# Fitting a nanobody to a mixed polar and nonpolar face of DUF2199

How do you grip a surface where aromatic rings and prolines sit among charged side chains? A binder has to cover the nonpolar patches without stranding nearby polar groups, which give up water on binding and need new partners. That is the problem at this site on a DUF2199 domain-containing protein from Alphaproteobacteria, and our binder is a 116-residue nanobody.

Target sequence: MPMSFICSTCGQTHEGFPALAFKAPAPWDWASEEERAANWKLQSDFCRFKDTDFYVRAVLALPIIGSDQTLEFGVWSTLSRTNFDRYWDSFEDDDQSKLGPMFGWFSNALPGYPETMGLKCQVLPQDHRQRPEVELEPTDHPLAIHQREGITLDEAAEYYHAHVAG

Starting nanobody: EVQLVESGGGQVETGGSLRLSCQASGSLSSLWLVAWFRQRPGKEREFVATIFIVSGRITYGSSVKGRFTISRDNAKSTVYLQMNSLKPEDTAVYYCYAPKGEEVSWGQGTQVTVSS

The predicted pose of the binder on its target:
Amino acid sequence: MPMSFICSTCGQTHEGFPALAFKAPAPWDWASEEERAANWKLQSDFCRFKDTDFYVRAVLALPIIGSDQTLEFGVWSTLSRTNFDRYWDSFEDDDQSKLGPMFGWFSNALPGYPETMGLKCQVLPQDHRQRPEVELEPTDHPLAIHQREGITLDEAAEYYHAHVAG
Amino acid sequence: EVQLVESGGGQVETGGSLRLSCQASGSLSSLWLVAWFRQRPGKEREFVATIFIVSGRITYGSSVKGRFTISRDNAKSTVYLQMNSLKPEDTAVYYCYAPKGEEVSWGQGTQVTVSS
């Protein structure tokens, strides 16, 4: 249940924190318009470069300490050809959780963190036609620490005002 | 390379319970996750449950949620699958699974048969 609170950064009342969402994996953003047209295919939940590189849209959630709320990011991860095909072939199913965890490389650079491109992750397909979730490898990278330990409400508010609402 | 050995399979009546064990050759703390998959007759291998070792996150396949519980014993380097309210549809070979980097290790499997 989301709760309102008085933000320590701006002094106003907020009703939680909207997700920051990336429309594409970073390599798509790096490509020229000519290369995108020639070699890339981007859809809402899928992206591919030729027949060699495959990406899926997923959710990274950072728990907020002392709350039921999360700071959520719409992100992209690679998948192997085999796992991409498994996910693609079952996309119309109500429940893809039967696929289980799938290795991937985190494919967005999140502002406010040291380089996040290339972090190892597990992509977890979900039931009820929800997007897969991402669990980062438990390293000392600050984003991985935040995912497993949570962030404070003040940290979430600061992030929101610095990178989402600003 | 991680060696995984499953045990605890057998035959049980509908509504019954079984506990499967997956013993890893090294410390569980060196693993990212341990998962259970199963292969029902005539079907592809499907995900059952996983536990992420460091974070403690647990997820279940929708067909077993509420009936199966995954747990671990670090001292014994063992992950368990407690299977309750078993149905004939749970009849399968159950496999333990652990990724190591980009490689994966599978156990040899243990048969679970649920009679009607």

All structures and outcomes here are computed, with each edit's effect inferred from how a predictive model rates the interface, and nothing is measured. Numbering runs sequentially along each chain rather than following an antibody scheme.

The site consists of several strands with neighboring loops and helices. The nanobody's CDR1 and CDR2 loops lie across the strands, CDR3 reaches the target's F103 and W105, and the framework meets the stretch from target D95 to P101. Each round edits the parent, meaning the best design so far, and is compared with it.

## Round 1: position 52

Changing F to L at position 52, in CDR2, leaves predicted affinity about the same. The binder's F52 ring lies against target Q122, L124 and E135, whereas leucine reaches only E135. Binder S55 also loses its hydrogen bond to that glutamate. Meanwhile, binder V54 picks up target R148 and binder P99 settles against target Q122, which may offset the losses. The parent stays.

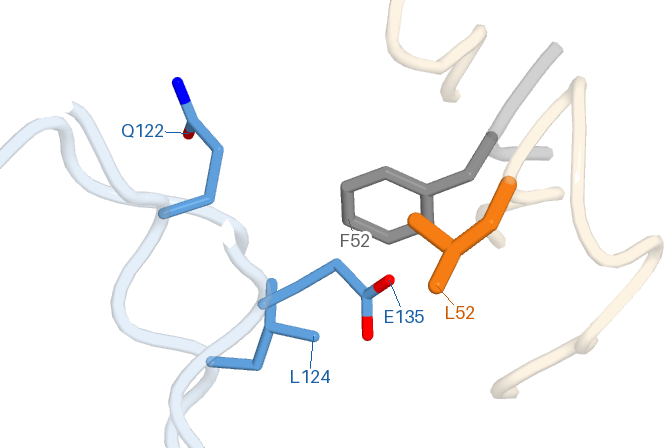
F to L at position 52 beside target Q122, L124 and E135, with the old side chain gray, the new one orange and target residues blue. Each close-up shows one of several predicted models, with close polar atoms joined by dashes; the text goes by what most predictions agree on, which may be fewer bonds.

## Round 2: positions 52 and 99

Pair F to L at position 52 with P to G at position 99, in CDR3, and computed binding goes down. The binder's P99 only grazes target Q122 in the parent, yet the variant has no reliable docked arrangement. Since the leucine alone is tolerated, suspicion falls on the glycine, at least in this combination. It may leave CDR3 too flexible. Neither edit is kept.

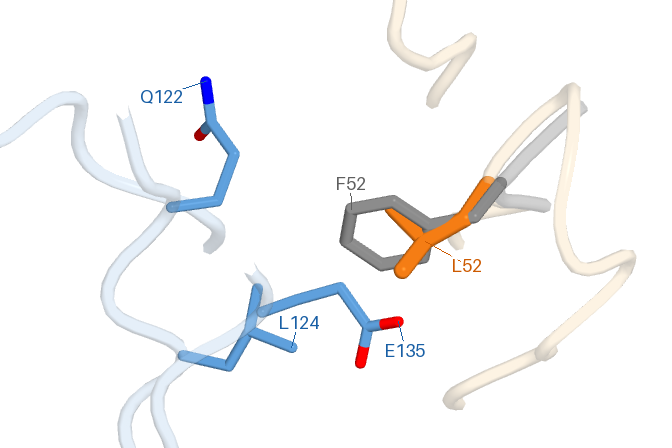
F to L at position 52, with target Q122, L124 and E135.

## Round 3: position 32

W to F at position 32, in CDR1, is expected to reduce affinity. The binder's tryptophan spreads over target F103, K120, C121, Q122, L136, E137 and P138. With phenylalanine, the model cannot place the nanobody with confidence. A single ring is probably too small to span what the fused indole rings cover, so W32 stays.

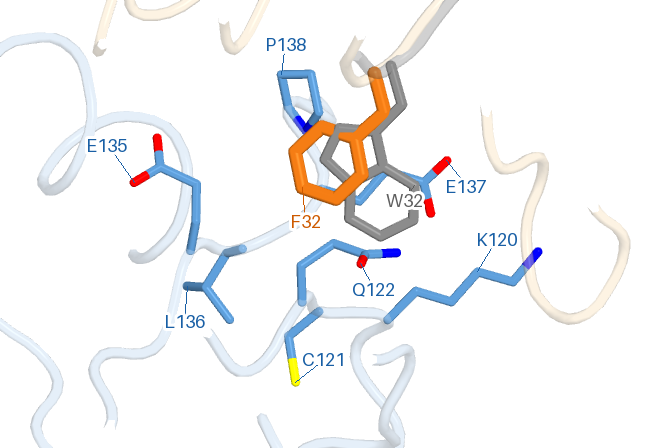
W to F at position 32 among target K120 to Q122 and E135 to P138.

## Round 4: position 101

With G to A at position 101, in CDR3, predicted affinity falls. The binder's glycine only brushes target F103, and the alanine variant yields no dependable complex, so contacts explain little. The loop may need a backbone conformation that comes easily only to glycine. The edit is dropped.

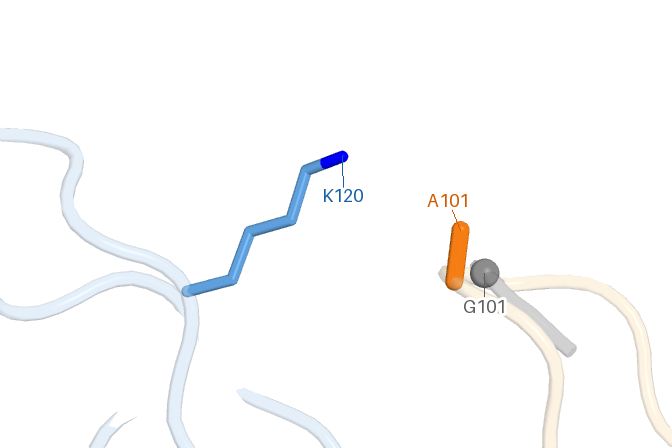
G to A at position 101, near target K120.

## Round 5: position 32

Computed binding goes down when the edit is W to S at position 32. Serine offers a small hydroxyl where the indole bridges target F103, the K120 strand and the P138 loop, and no convincing binding mode emerges. As with phenylalanine, lost surface coverage is the likely cause. The parent is unchanged.

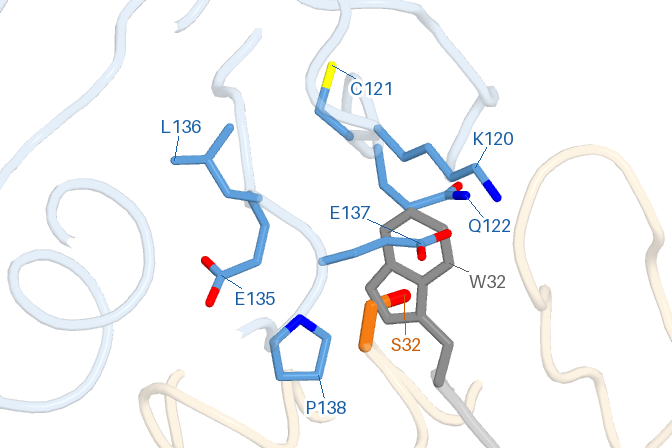
W to S at position 32, shown against target K120 to Q122 and E135 to P138.

## Round 6: position 52

F to N at position 52 is expected to reduce affinity sharply. The ring that covers target Q122, L124 and E135 becomes a short polar amide, and the docking turns uncertain. Leucine is roughly asparagine's size and is tolerated, so polarity looks like the problem: an amide is costly to bury without suitable hydrogen-bond partners. The binder keeps F52.

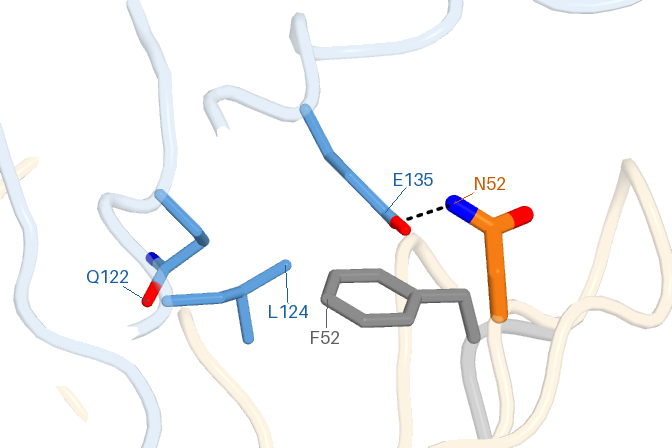
F to N at position 52 next to target Q122, L124 and E135.

## Round 7: positions 55 and 103

Two edits come together, S to R at position 55 in CDR2 and E to V at position 103 in CDR3, and predicted affinity rises substantially. The binder's serine offers just a hydrogen bond to target E135. Arginine forms a salt bridge with that glutamate and extends to pack against target Q147 and R148 in a helix. Binder R57 gains packing on E135 too.

The binder's position 103 has no persistent target contact as either residue. Arginine therefore offers the more visible explanation, but removing a negative charge could also matter, and neither edit is tested alone. Both go into the new parent.

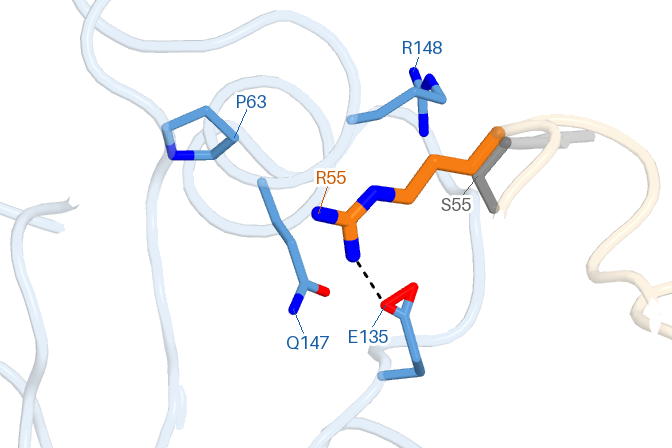
S to R at position 55, with target P63, E135, Q147 and R148.

## Round 8: position 33

After L to M at position 33, in CDR1, computed binding goes down. Both side chains rest on target P101 and Q122, so the contacts do not explain the drop. Possibly flexible methionine fills the space less snugly than branched leucine. L33 is retained.

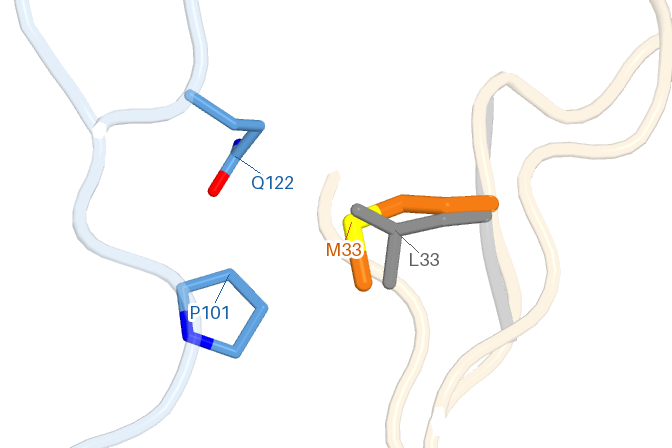
L to M at position 33 beside target P101 and Q122.

## Round 9: position 57

Predicted affinity falls with R to N at position 57, in CDR2. The binder's arginine makes salt bridges with target E133 and E135, while short, neutral asparagine manages only a hydrogen bond to E135. Binder R55 also slips off target Q147, and binder K65 loses its salt bridge to target D127. The glutamate pair appears to need a positive charge with some reach. The parent stands.

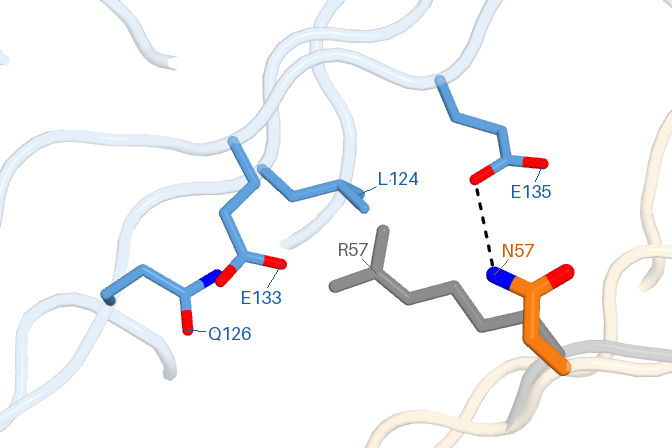
R to N at position 57, with target L124, Q126, E133 and E135.

## Round 10: positions 32 and 102

Combining W to S at position 32 with E to I at position 102, in CDR3, sends computed binding steeply down. Both original residues lean on target F103, and without them the model finds no trustworthy complex. The serine is already harmful in an earlier parent, so isoleucine's share cannot be separated out, although it clearly provides no rescue. Both edits are discarded.

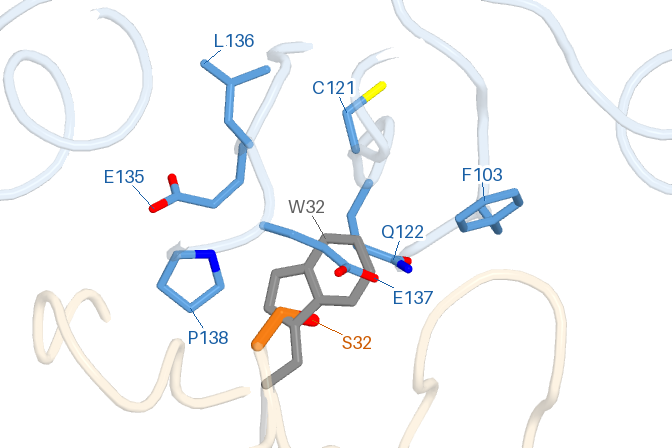
W to S at position 32 near target F103, C121, Q122 and E135 to P138.

## Round 11: positions 52 and 101

F to A at position 52 together with G to N at position 101 is expected to reduce affinity. Alanine keeps contact with target E135 but gives up Q122 and L124, and binder R57 loses its packing and salt bridge with E135.

There are gains as well. Binder N101 packs against and hydrogen bonds to target K120, binder W32 hydrogen bonds to the backbone of target E135 and L136, and binder F37 meets target P101. These apparently fail to cover the losses, though neither edit can be blamed alone. The parent carries on without them.

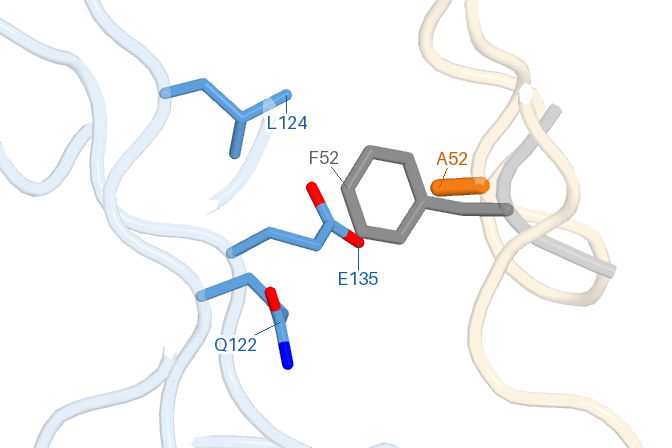
F to A at position 52, with target Q122, L124 and E135.

## Round 12: position 99

For P to A at position 99, predicted affinity rises. Alanine grazes target Q122 just as proline does, and the only contact change is that binder R57 stops packing on target E135, which hardly explains a gain. Perhaps alanine relaxes CDR3 without making it as loose as glycine would. A99 joins the parent.

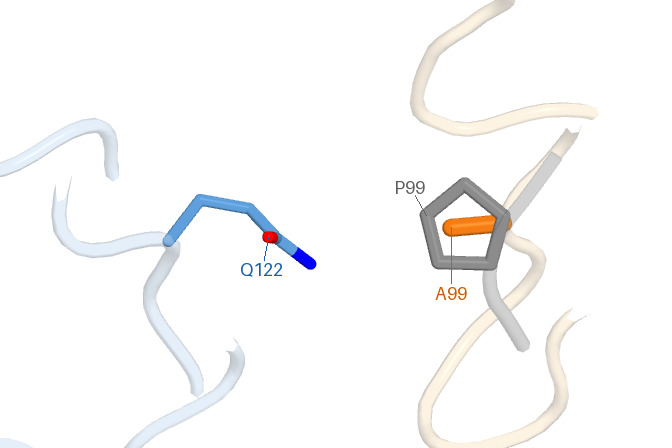
P to A at position 99, near target Q122.

## Round 13: position 57

R to K at position 57 is expected to enhance affinity. Lysine preserves the salt bridges to target E133 and E135 and adds packing on E135, while binder R55 gives up its own packing there. Binder T59 now rests on target L124. Unlike asparagine, lysine retains charge and reach, and its slimmer tip may let CDR2 sit more comfortably. This variant becomes the parent.

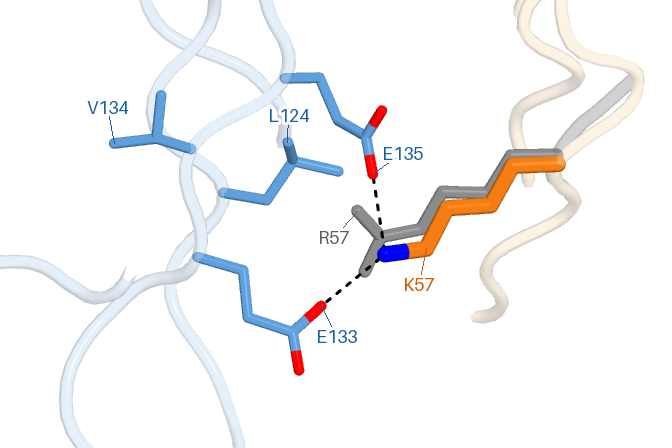
R to K at position 57 alongside target L124, E133, V134 and E135.

## Round 14: position 33

Computed binding goes down markedly with L to Q at position 33. Glutamine still touches target P101 but trades packing on Q122 for a hydrogen bond. Packing on target E135 shifts from binder K57 to R55, and binder S62 loses its contact with target D127. The new hydrogen bond probably does not repay the cost of burying an amide where leucine fits well. The edit is set aside.

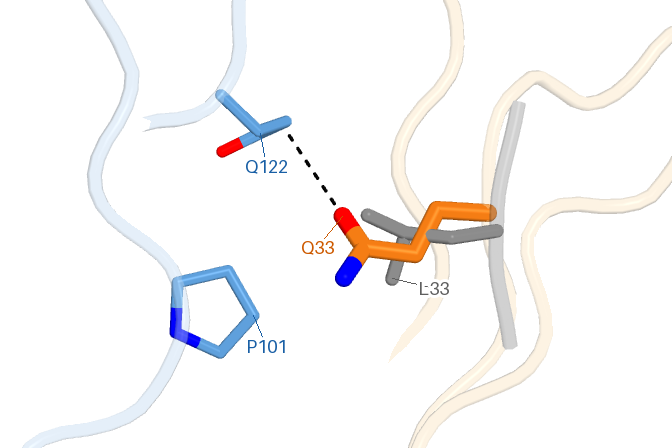
L to Q at position 33, with target P101 and Q122.

## Round 15: position 55

Make the edit R to K at position 55, and predicted affinity falls. Lysine retains the salt bridge to target E135 and the packing on R148. What goes missing is target Q147, which the parent's arginine both packs against and hydrogen bonds to through the backbone. Charge alone seems insufficient here, since the longer, broader guanidinium can serve several partners at once. R55 stays.

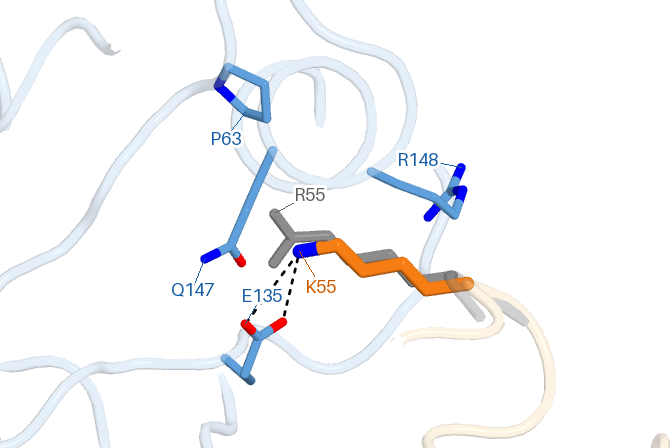
R to K at position 55 among target P63, E135, Q147 and R148.

## Round 16: position 33

V to replace the leucine, that is, L to V at position 33, is expected to reduce affinity greatly. Valine no longer reaches target P101 and only skims Q122. Binder T59 also comes off target L124, although binder F47 gains contact with target S97. Read alongside methionine and glutamine, this suggests the position needs leucine's length and shape as well as its nonpolar character. The parent keeps L33.

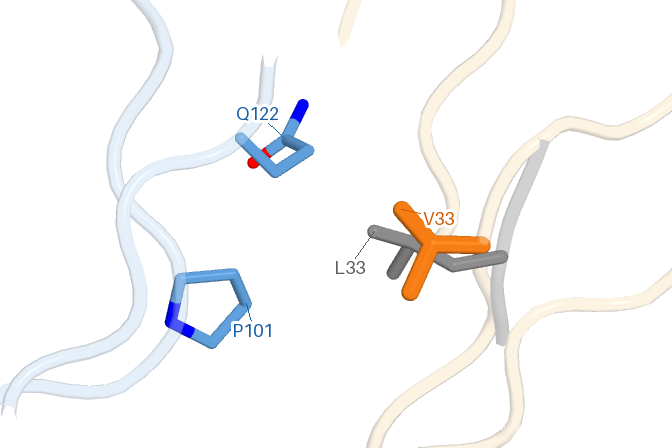
L to V at position 33 next to target P101 and Q122.

## Round 17: position 102

With E to L at position 102, computed binding holds roughly steady. Leucine packs on target F103 and W105, as glutamate does, and also reaches K120. However, binder L33 loses target P101 and binder S62 loses target D127, so the changes may cancel. The glutamate's charge appears dispensable, but the parent remains in place.

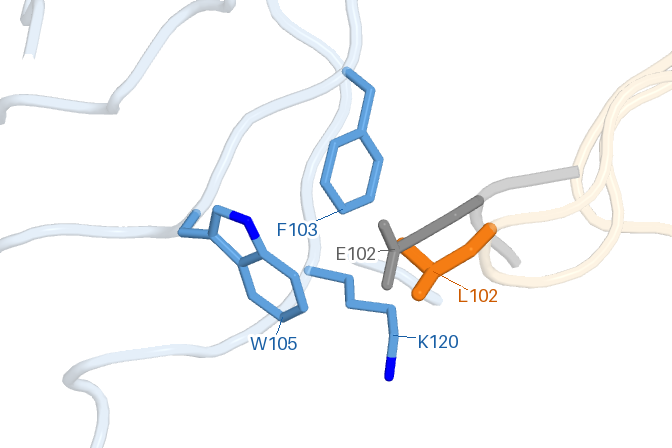
E to L at position 102, with target F103, W105 and K120.

## What this target wants

The best design comes from round 13. It carries S to R at position 55, R to K at position 57, P to A at position 99 and E to V at position 103. Its interface is confidently modelled, and its predicted affinity is far above that of the start.

Final nanobody: EVQLVESGGGQVETGGSLRLSCQASGSLSSLWLVAWFRQRPGKEREFVATIFIVRGKITYGSSVKGRFTISRDNAKSTVYLQMNSLKPEDTAVYYCYAAKGEVVSWGQGTQVTVSS

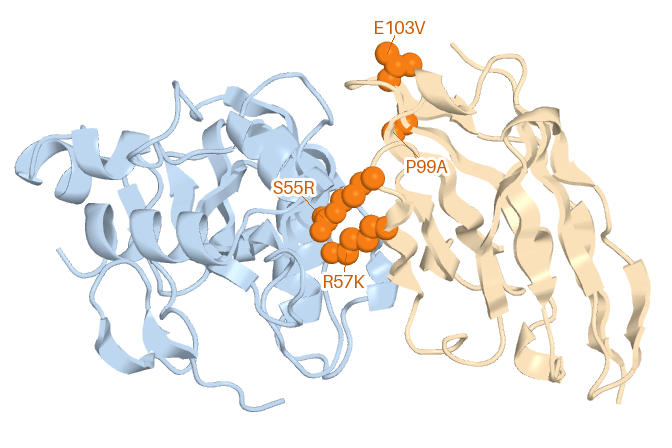
The whole final complex, with the target pale blue, the binder pale orange and side chains that differ from the start as orange spheres.

The predictions favor a well-fitted nonpolar core: the binder's broad W32 between target F103 and P138, L33 against target P101 and Q122, and F or L at position 52. Beside that core they favor two long, positive side chains. Lysine suits position 57, facing target E133 and E135, while arginine suits position 55, where it links E135 to Q147 and R148.

In CDR3, they favor alanine at 99 and keeping glycine at 101, and they accept glutamate or leucine at 102. V103 comes along with R55, and its own value is unknown. The framework's F47 and S62 bind the target's D95 to P101 stretch in both the starting and final models, but neither is tested by an edit.

The predictions argue against shrinking W32, replacing L33 even with a similar residue, putting a polar amide at 52 or neutralizing 57. They also caution against treating arginine and lysine as interchangeable, because the same swap helps at 57 and hurts at 55.